# Substitutions in a minibinder against thioredoxin-dependent peroxiredoxin

The target is thioredoxin-dependent peroxiredoxin.

Target sequence: MKPGDKVEDFTLQNQDGEDVSLSNFKGSPVVLFFYPRADTPGCTIESCGFRDAFKKFQKEGIVVLGISRDTVKAQKKFKDKYDLPYDLLADDEMTLINRYDLIKPKNMYGKLVKGVKRTTYLIGPDQRLIHIFEDVKPEGHAEEVLALLKKQSKKD

Starting binder sequence: SRRAAIRDARRRLSALLRIAVYYFIRRVQKIPRRRKQLREMKRSGASEKEIRKLEKKIRKAIKSLPKMLLEIIILLIAVTIVFSLP

Folding the sequences together gives this model.
């Protein structure tokens, strides 16, 4: 999937067991940020970064969705623990993770393991892909995303 | 240009309104679901502390509805104004 492509619709349950579909947000830019596992240090830094900047995303009409392979219950625990103000989607059957080919080998302390790559998809109001951030570093990522989306909206 | 700025404002305000309505409806829908959950917890003998915690969540959800509706009304006015521009 590359910039300009129509993003295929999906439906996943959020932390409260409610269905959330990408198509619910037609007309709004959407941030889909994938993290490997809830309540780990990098995922917490990234999620809290989006929380701390959330008012800025709201002001711009931008929807933020966190996605991981965690269960609905684990996402609820994570959301409640850190007071995250946006939906966390449970892709515990790895439907969307596999669709986007996000399982990659990683070198972790000399071991080759498979894990979910920290990746962020920016989707436009027309449901077309704007940008993919690959191999995301958690620190400062929310600001990086906001800056790109604000720059993109000025072009329109 | 003025035309581009108006188009951007129309898009942004429309998006804000749609999002506000979406989350308002979702907040309203949570109330009967949580009341059902509360009844089930009482049947299963859940602790009084857990029951009071869920009751508080229901009250907070109901209490938040007027503020969310006011936001929707303000956004409706803003959208009406911006779509009235030549």
């Amino acid at each position: 999937m590359k910039p300009g492509d129509k993003v295929e619709d999906f439906t996943l349950q959020n932390q409260d067991g409610e269905d959330v579909s990408l198509s619910n947000f037609k007309g709004s830019p959407v941030v889909l940020f994938f993290y490997p596992r809830a309540d780990t240090p990098g995922c917490t830094i990234e999620s809290c970064g989006f929380r701390d900047a959330f008012k800025k995303f709201q002001k711009e009409g931008i929807v933020v969705l966190g996605i991981s392979r965690d269960t609905v219950k684990a996402q609820k625990k994570f959301k409640d623990k850190y007071d995250l103000p946006y939906d966390l989607l449970a892709d515990d059957e790895m439907t969307l993770i596999n669709r986007y080919d996000l399982i990659k080998p990683k070198n972790m302390y000399g071991k080759l393991v498979k894990g979910v790559k920290r990746t962020t998809y920016l989707i436009g109001p027309d449901q077309r892909l704007i940008h993919i951030f690959e191999d995301v570093k958690p620190e400062g990522h929310a600001e990086e995303v906001l800056a790109l989306l604000k720059k993109q909206s000025k072009k329109d | 240009s003025r035309r581009a700025a108006i188009r951007d404002a129309r898009r942004r305000l429309s998006a804000l309104l749609r999002i506000a309505v979406y989350y308002f409806i979702r907040r309203v829908q949570k109330i009967p679901r949580r009341r059902k959950q509360l009844r089930e917890m009482k049947r299963s003998g859940a602790s009084e502390k857990e029951i009071r915690k869920l009751e508080k969540k229901i009250r907070k959800a109901i209490k938040s509805l007027p503020k969310m509706l006011l936001e929707i009304i303000i956004l409706l006015i803003a959208v009406t104004i911006v779509f009235s521009l030549p």

All structures and effects on binding here are computed predictions, not measurements.

## Y to R at position 23

Y23, on the binder's first helix, only grazes target F25 and D87. Is the R mutant predicted to bind better or worse than the starting design, our first baseline?

Result: Far worse, so the baseline stays. The mutant cannot be placed on the target with confidence. Such light contacts hardly explain the loss, though the aromatic ring may support the surrounding packing.

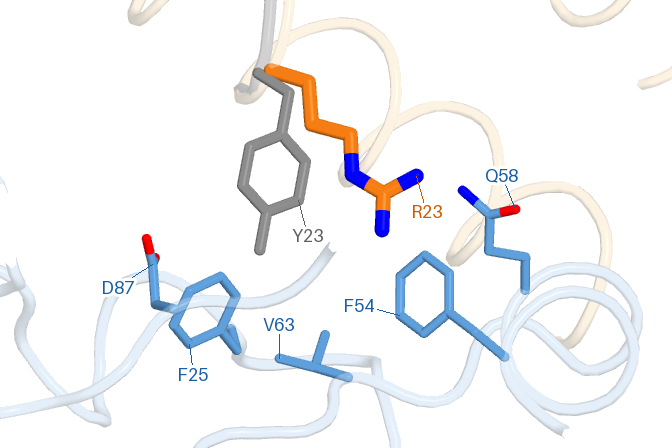
Y (gray) to R (orange) at position 23, overlaid on the baseline pose, with target F25, V63 and D87 in blue. Each close-up shows one of several predicted models, with close polar atoms joined by dashes; the text follows the consensus of the predictions, so the two can differ.

## K to E at position 57

K57, on the binder's second helix, lies near another positive residue, target K76. Does E here make a better predicted binder?

Result: Yes, and this mutant becomes the baseline. E57 forms a salt bridge with K76, probably turning repulsion into attraction. Elsewhere, binder R34 gains a bridge to target D16, and binder A15 loses its packing against target S28. Binder K30 stops packing against target E18 and now lies near K76.

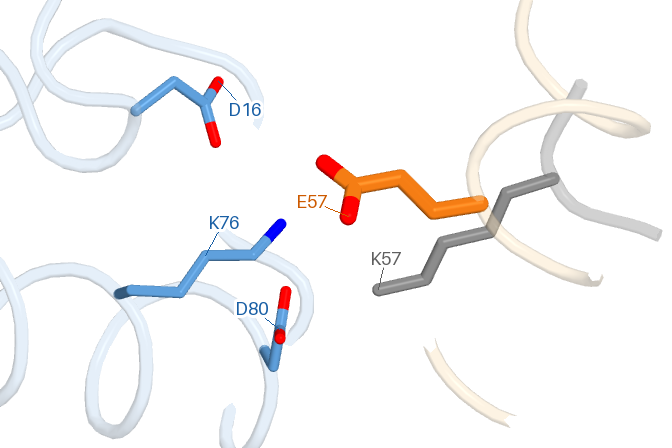
K to E at position 57, with target D16, K76 and D80.

## Y to E at position 22

Y22, on the binder's first helix, rests against target N24 and F25 and hydrogen-bonds to N24. Suppose E replaces it: is binding predicted to drop?

Result: Yes, sharply, and the baseline keeps Y22. No reliable bound arrangement emerges. A charged carboxylate is probably a poor replacement for a broad ring beside the hydrophobic F25.

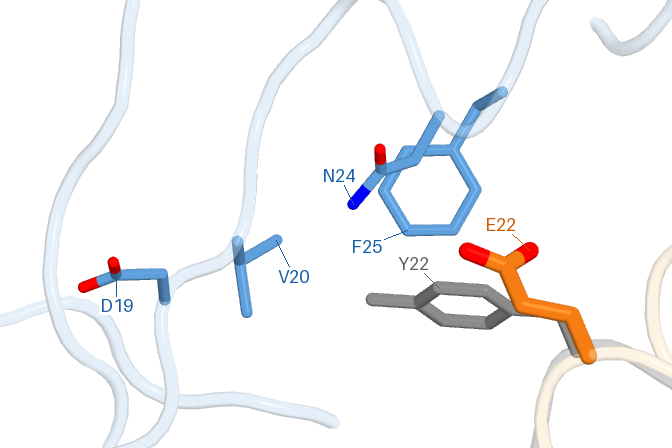
Y to E at position 22, overlaid on the baseline pose, with target N24 and F25.

## R to G at position 34

R34, on the binder's first helix, lies against target D16 and forms a salt bridge with it. Does the G mutant gain or lose predicted affinity?

Result: Neither, so R34 stays. G34 makes no lasting target contact, but binder K30 is no longer close to target K76. That relief may offset the lost bridge, or the bridge may contribute little.

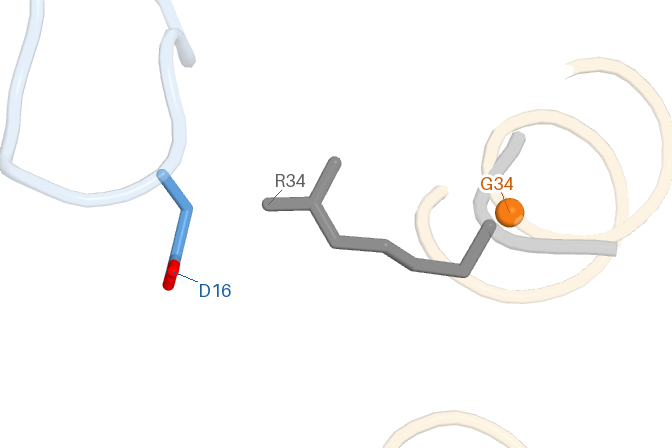
R to G at position 34, with target D16.

## R to A at position 26

R26, on the binder's first helix, packs against target E18 and forms salt bridges with E18 and D87. Should we expect better or worse binding with A?

Result: Worse; predicted binding drops, and R26 is retained. A26 scarcely reaches E18. Lost contact with this acidic patch is a plausible cause on this baseline, though the substitution removes bulk and charge together.

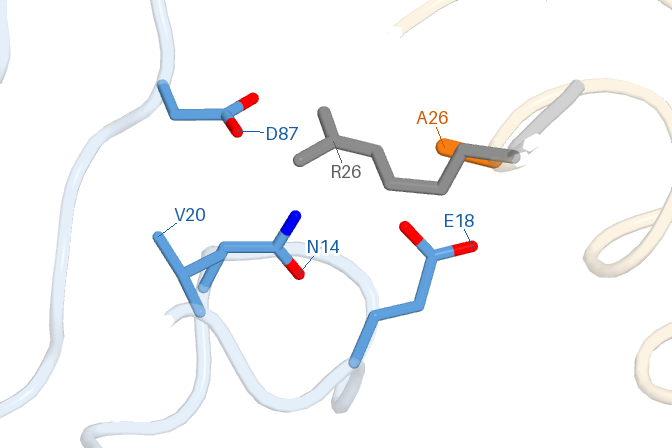
R to A at position 26, with target E18 and D87.

## R to Q at position 33

R33, on the binder's first helix, also touches target E18 and pairs with its charge. Does Q improve the binder in the predictions?

Result: No, it makes a worse one, and the baseline stands. Q33 holds no stable contact with the target. Glutamine is shorter and neutral, so it probably lacks both the reach and the attraction to engage E18.

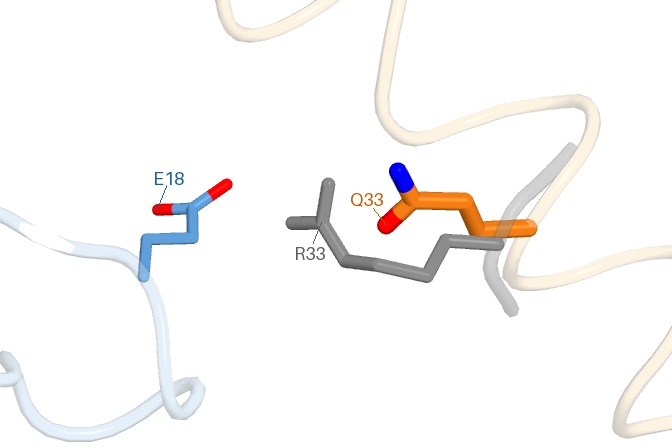
R to Q at position 33, with target E18.

## K to R at position 30

K30, on the binder's first helix, forms a salt bridge with target D16 but sits near the positive target K76. If R is introduced, is binding predicted to fall?

Result: No, it is predicted to rise, and R30 joins E57 in the baseline. R30 packs against D16, bridges both D16 and target E18, and avoids K76. Its broad guanidinium group seems well suited to spanning the two acids, although binder R33 loses its packing against E18.

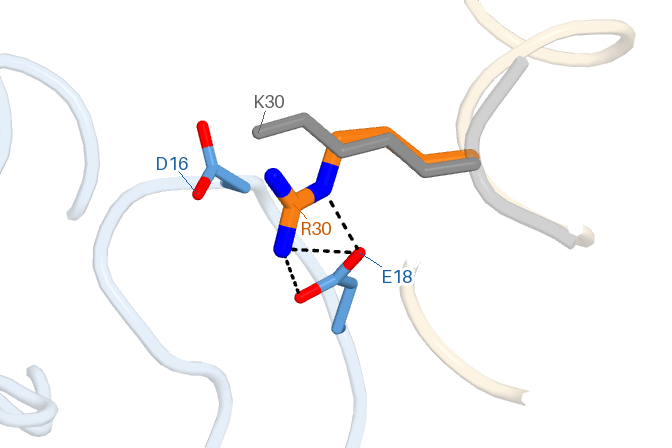
K to R at position 30, with target D16 and E18.

## Y to I at position 22

Binder Y22 covers target N24 and F25, with a hydrogen bond to N24. Is affinity expected to be gained or lost with I?

Result: The mutant loses predicted affinity and is set aside. I22 still touches N24 but gives up the hydrogen bond and F25, while binder R34 loses its packing against target D16. Hydrophobicity alone seems insufficient without the reach of a ring.

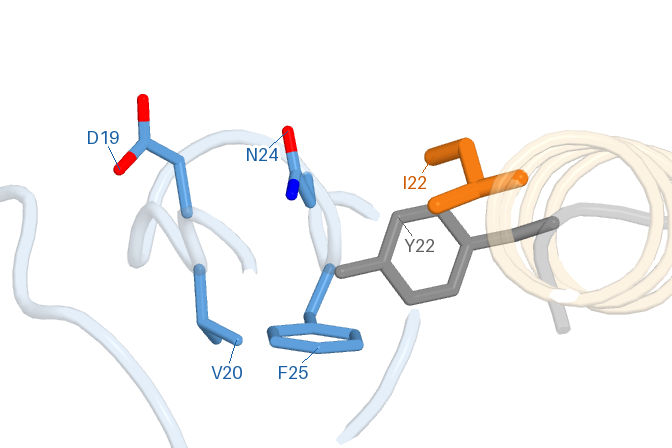
Y to I at position 22, with target N24 and F25.

## R to Y at position 18

R18, on the binder's first helix, hydrogen-bonds to the backbone of K26 in a target loop. Is modelled binding better or worse with Y?

Result: Neither, it is about the same, and R18 remains. Y18 bonds to the backbone of target N24 instead, and binder R33 regains packing against target E18. One backbone hydrogen bond appears to stand in for another.

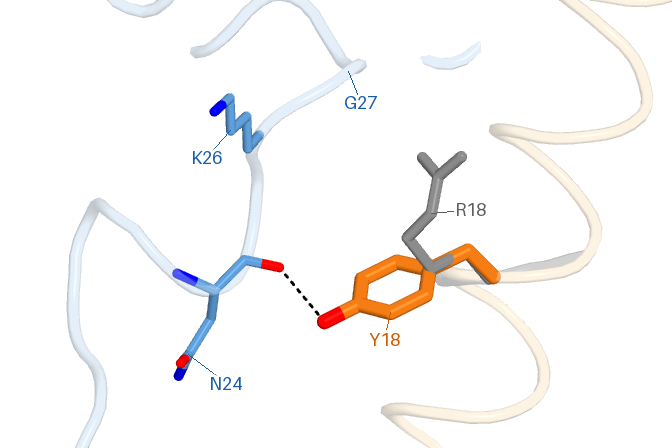
R to Y at position 18, with target N24, K26 and G27.

## A to Y at position 15

A15, on the binder's first helix, lightly brushes target loop residues G27 and S28. Is Y predicted to make this a better binder?

Result: No, a worse one, so A15 stays. Y15 packs against target K26 and G27, and these added contacts do not explain the decline. Perhaps a large ring is awkward to accommodate so near the loop.

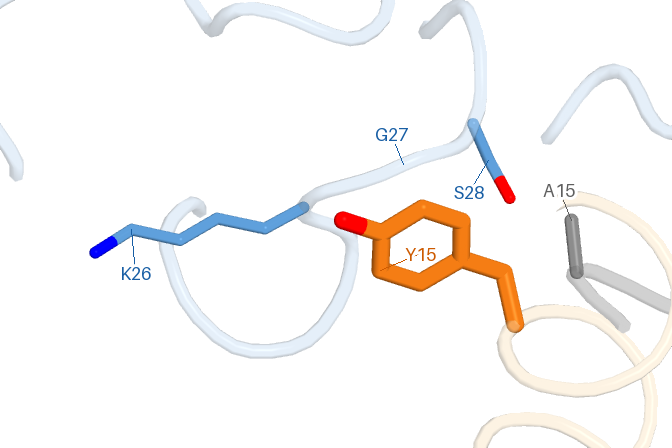
A to Y at position 15, with target K26, G27 and S28.

## L to Q at position 16

L16, on the binder's first helix, sits against target G61. Assume Q takes its place: is binding predicted to weaken?

Result: No, it is predicted to strengthen, and Q16 joins R30 and E57 in the baseline. Q16 packs against target helix residues Q58 and K59 and hydrogen-bonds to the K59 backbone. Leucine's side chain cannot make that bond, which may explain the gain.

Nearby, binder R18 gains packing and a backbone hydrogen bond at target G27, and binder I19 settles against G61. The improvement comes even though binder E57 loses its bridge to target K76.

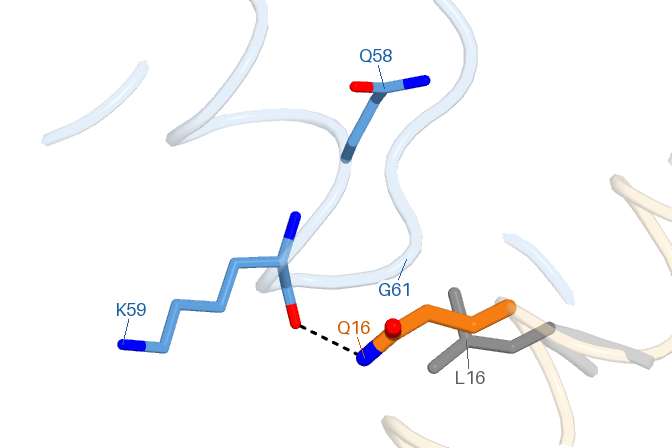
L to Q at position 16, with target Q58, K59 and G61.

## R to N at position 26

Binder R26 still packs against target E18 and bridges E18 and D87. Does the N mutant gain or lose computed affinity?

Result: Neither; predicted affinity is conserved, and the baseline is unchanged. N26 only skims E18, much as alanine does, so these contacts do not explain their different outcomes. The baselines differ, however, and binder R30 now also bridges E18, possibly making R26 less important.

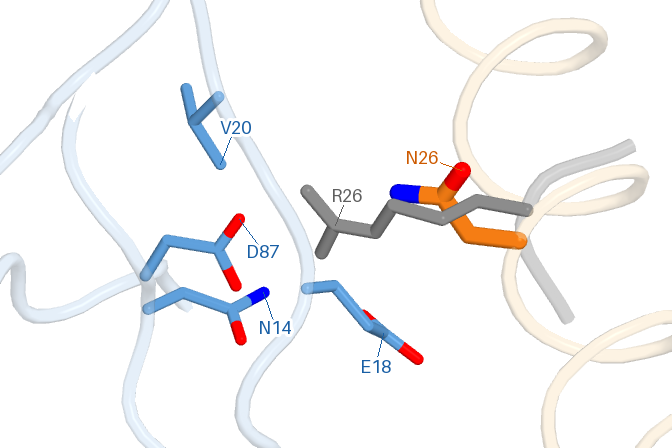
R to N at position 26, with target E18 and D87.

## Y to F at position 22

Binder Y22 contacts target N24 and F25 and offers N24 a hydrogen bond. Does F, which lacks the hydroxyl, make a better predicted binder?

Result: No, it is much the same, and Y22 is kept. F22 preserves the packing against both residues without the hydrogen bond, suggesting that the ring matters most. Binder Y23 also gains packing against target F25 and D87, while binder R26 trades its D87 bridge for a hydrogen bond to the target D19 backbone.

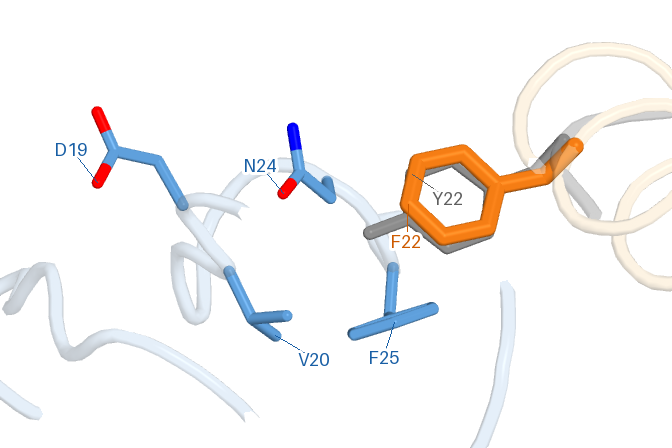
Y to F at position 22, with target N24 and F25.

## R to V at position 26

Binder R26 pairs its charge with target E18, on a strand, and D87, in a loop. Does the small, branched V improve predicted binding?

Result: No, it makes little difference and is not carried forward. V26 packs against E18 without either salt bridge, and binder R33 adds packing there too. This baseline apparently does not need a charge at position 26.

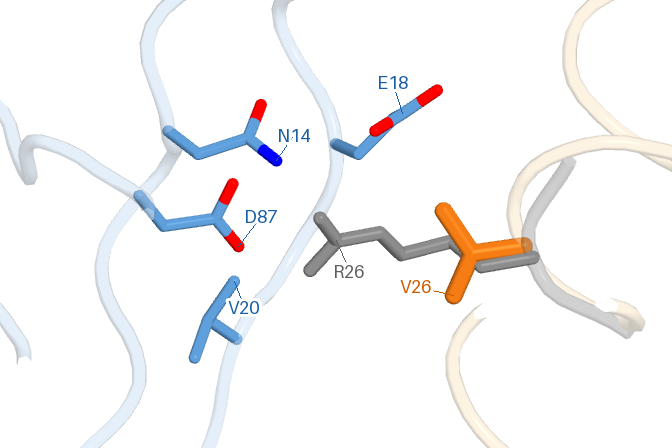
R to V at position 26, with target E18 and D87.

## R to H at position 26

Suppose H replaces binder R26, the salt-bridge partner of target E18 and D87. Is binding predicted to drop?

Result: No, it is predicted to stay level, and the baseline holds. H26 rests against E18 and hydrogen-bonds to it. Binder R33 gains packing against E18, and binder E57 recovers its bridge to target K76. These contacts may balance whatever the arginine contributes.

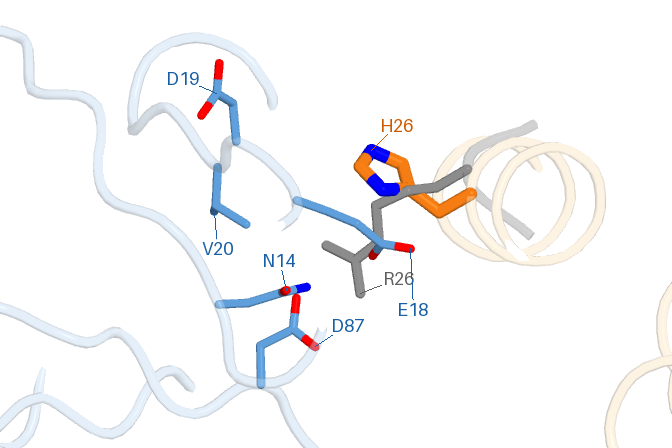
R to H at position 26, with target E18, D19 and D87.

## A to G at position 15

In the current baseline, binder A15 nestles against target G61. Does trimming it to G gain or lose predicted affinity?

Result: Neither, so A15 is retained. G15 makes only faint contact with G61. The alanine methyl group seems to add little, and this position appears to tolerate losing bulk better than gaining it.

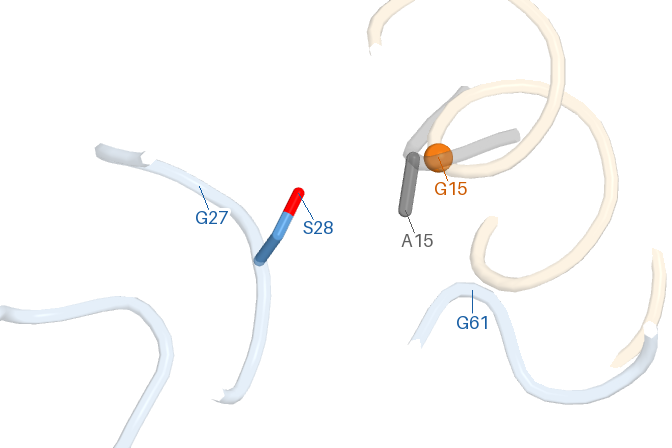
A to G at position 15, with target G27, S28 and G61.

## R to L at position 26

Binder R26 supplies packing at target E18 along with its bridges to E18 and D87. Is the nonpolar L predicted to bind better or worse?

Result: About the same, and R26 stays. L26 keeps the E18 packing, while binder Y23 comes to rest against D87. As with valine, nonpolar contact seems adequate on this baseline.

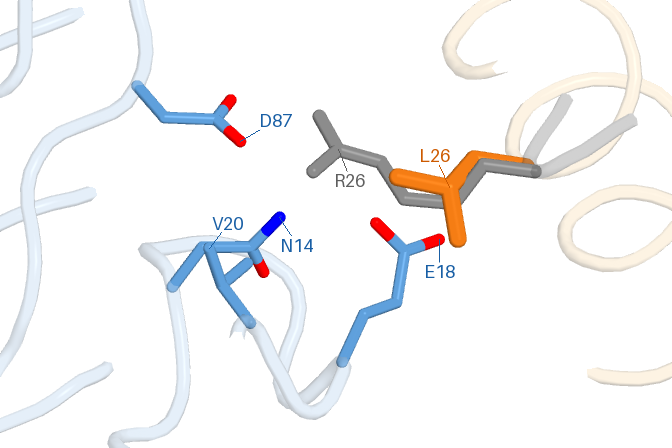
R to L at position 26, with target E18 and D87.

## Y to K at position 22

Binder Y22 lays its ring against target N24 and F25 and hydrogen-bonds to N24. Does K make a better binder in the predictions?

Result: No, a worse one, and the baseline keeps Y22. K22 touches N24 but loses F25 and the hydrogen bond. A flexible chain probably cannot reproduce the ring's flat surface. Elsewhere, binder R12 bonds to the target K59 backbone and binder Y23 meets F25, while binder I19 loses its packing against target G61.

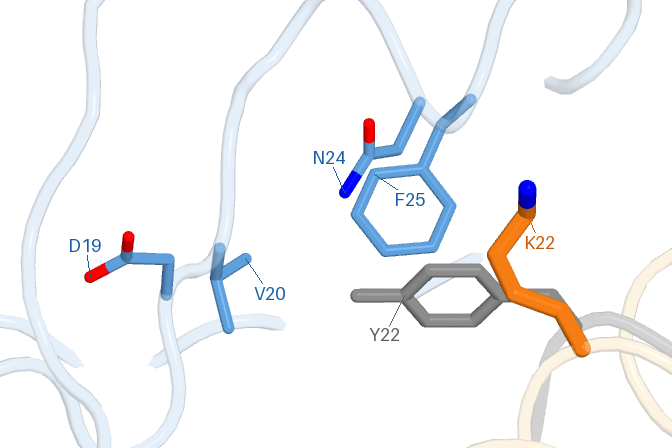
Y to K at position 22, with target N24 and F25.

## The final design and what the predictions favor

The best design carries L to Q at position 16, K to R at position 30 and K to E at position 57. It is predicted to bind far better than the start, with a confidently modelled interface.

Final binder sequence: SRRAAIRDARRRLSAQLRIAVYYFIRRVQRIPRRRKQLREMKRSGASEKEIRKLEKEIRKAIKSLPKMLLEIIILLIAVTIVFSLP

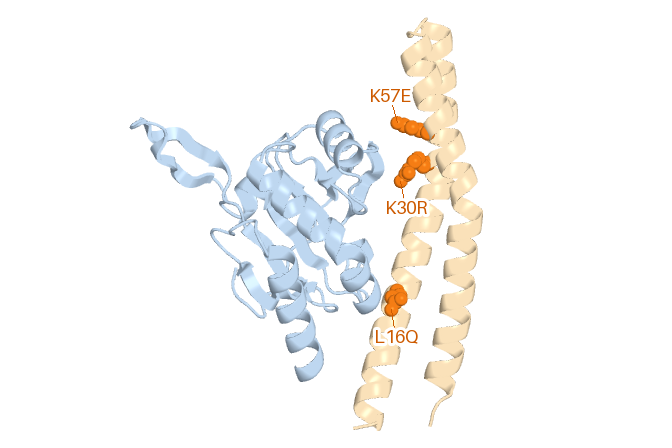
The final complex, with the target in pale blue, the binder in pale orange and side chains that differ from the start as orange spheres.

The predictions favor an interface carried by the binder's first helix. At its center, they call for an aromatic ring at position 22 against target N24 and F25. Y and F both serve, whereas I and K do worse and E far worse. Neighboring binder Y23 is also worth keeping, since R there is very costly.

Toward the start of that helix, Q is favored over L at position 16, where it can hydrogen-bond to the target K59 backbone. Position 15 suits a small A or G better than a bulky Y. Position 18 accepts R or Y, each bonding to the target backbone. Binder R12 touches target E60 and binder I19 touches target G61 and V63, but neither is tested by substitution.

Facing the acidic target residues D16 and E18, the predictions favor long, positive side chains: R over K at position 30 and R over Q at position 33. Binder R34 appears dispensable on the baseline where it is tested. Position 26 accepts N, V, H or L with binder R30 and Q16 in place, although A is unfavorable on an earlier baseline.

On the second helix, E is favored over K at position 57, with a caveat: in the final design, E57 lacks its bridge to target K76 and lies near the negative target D80. The safer inference is to avoid a positive charge at this position, close to K76.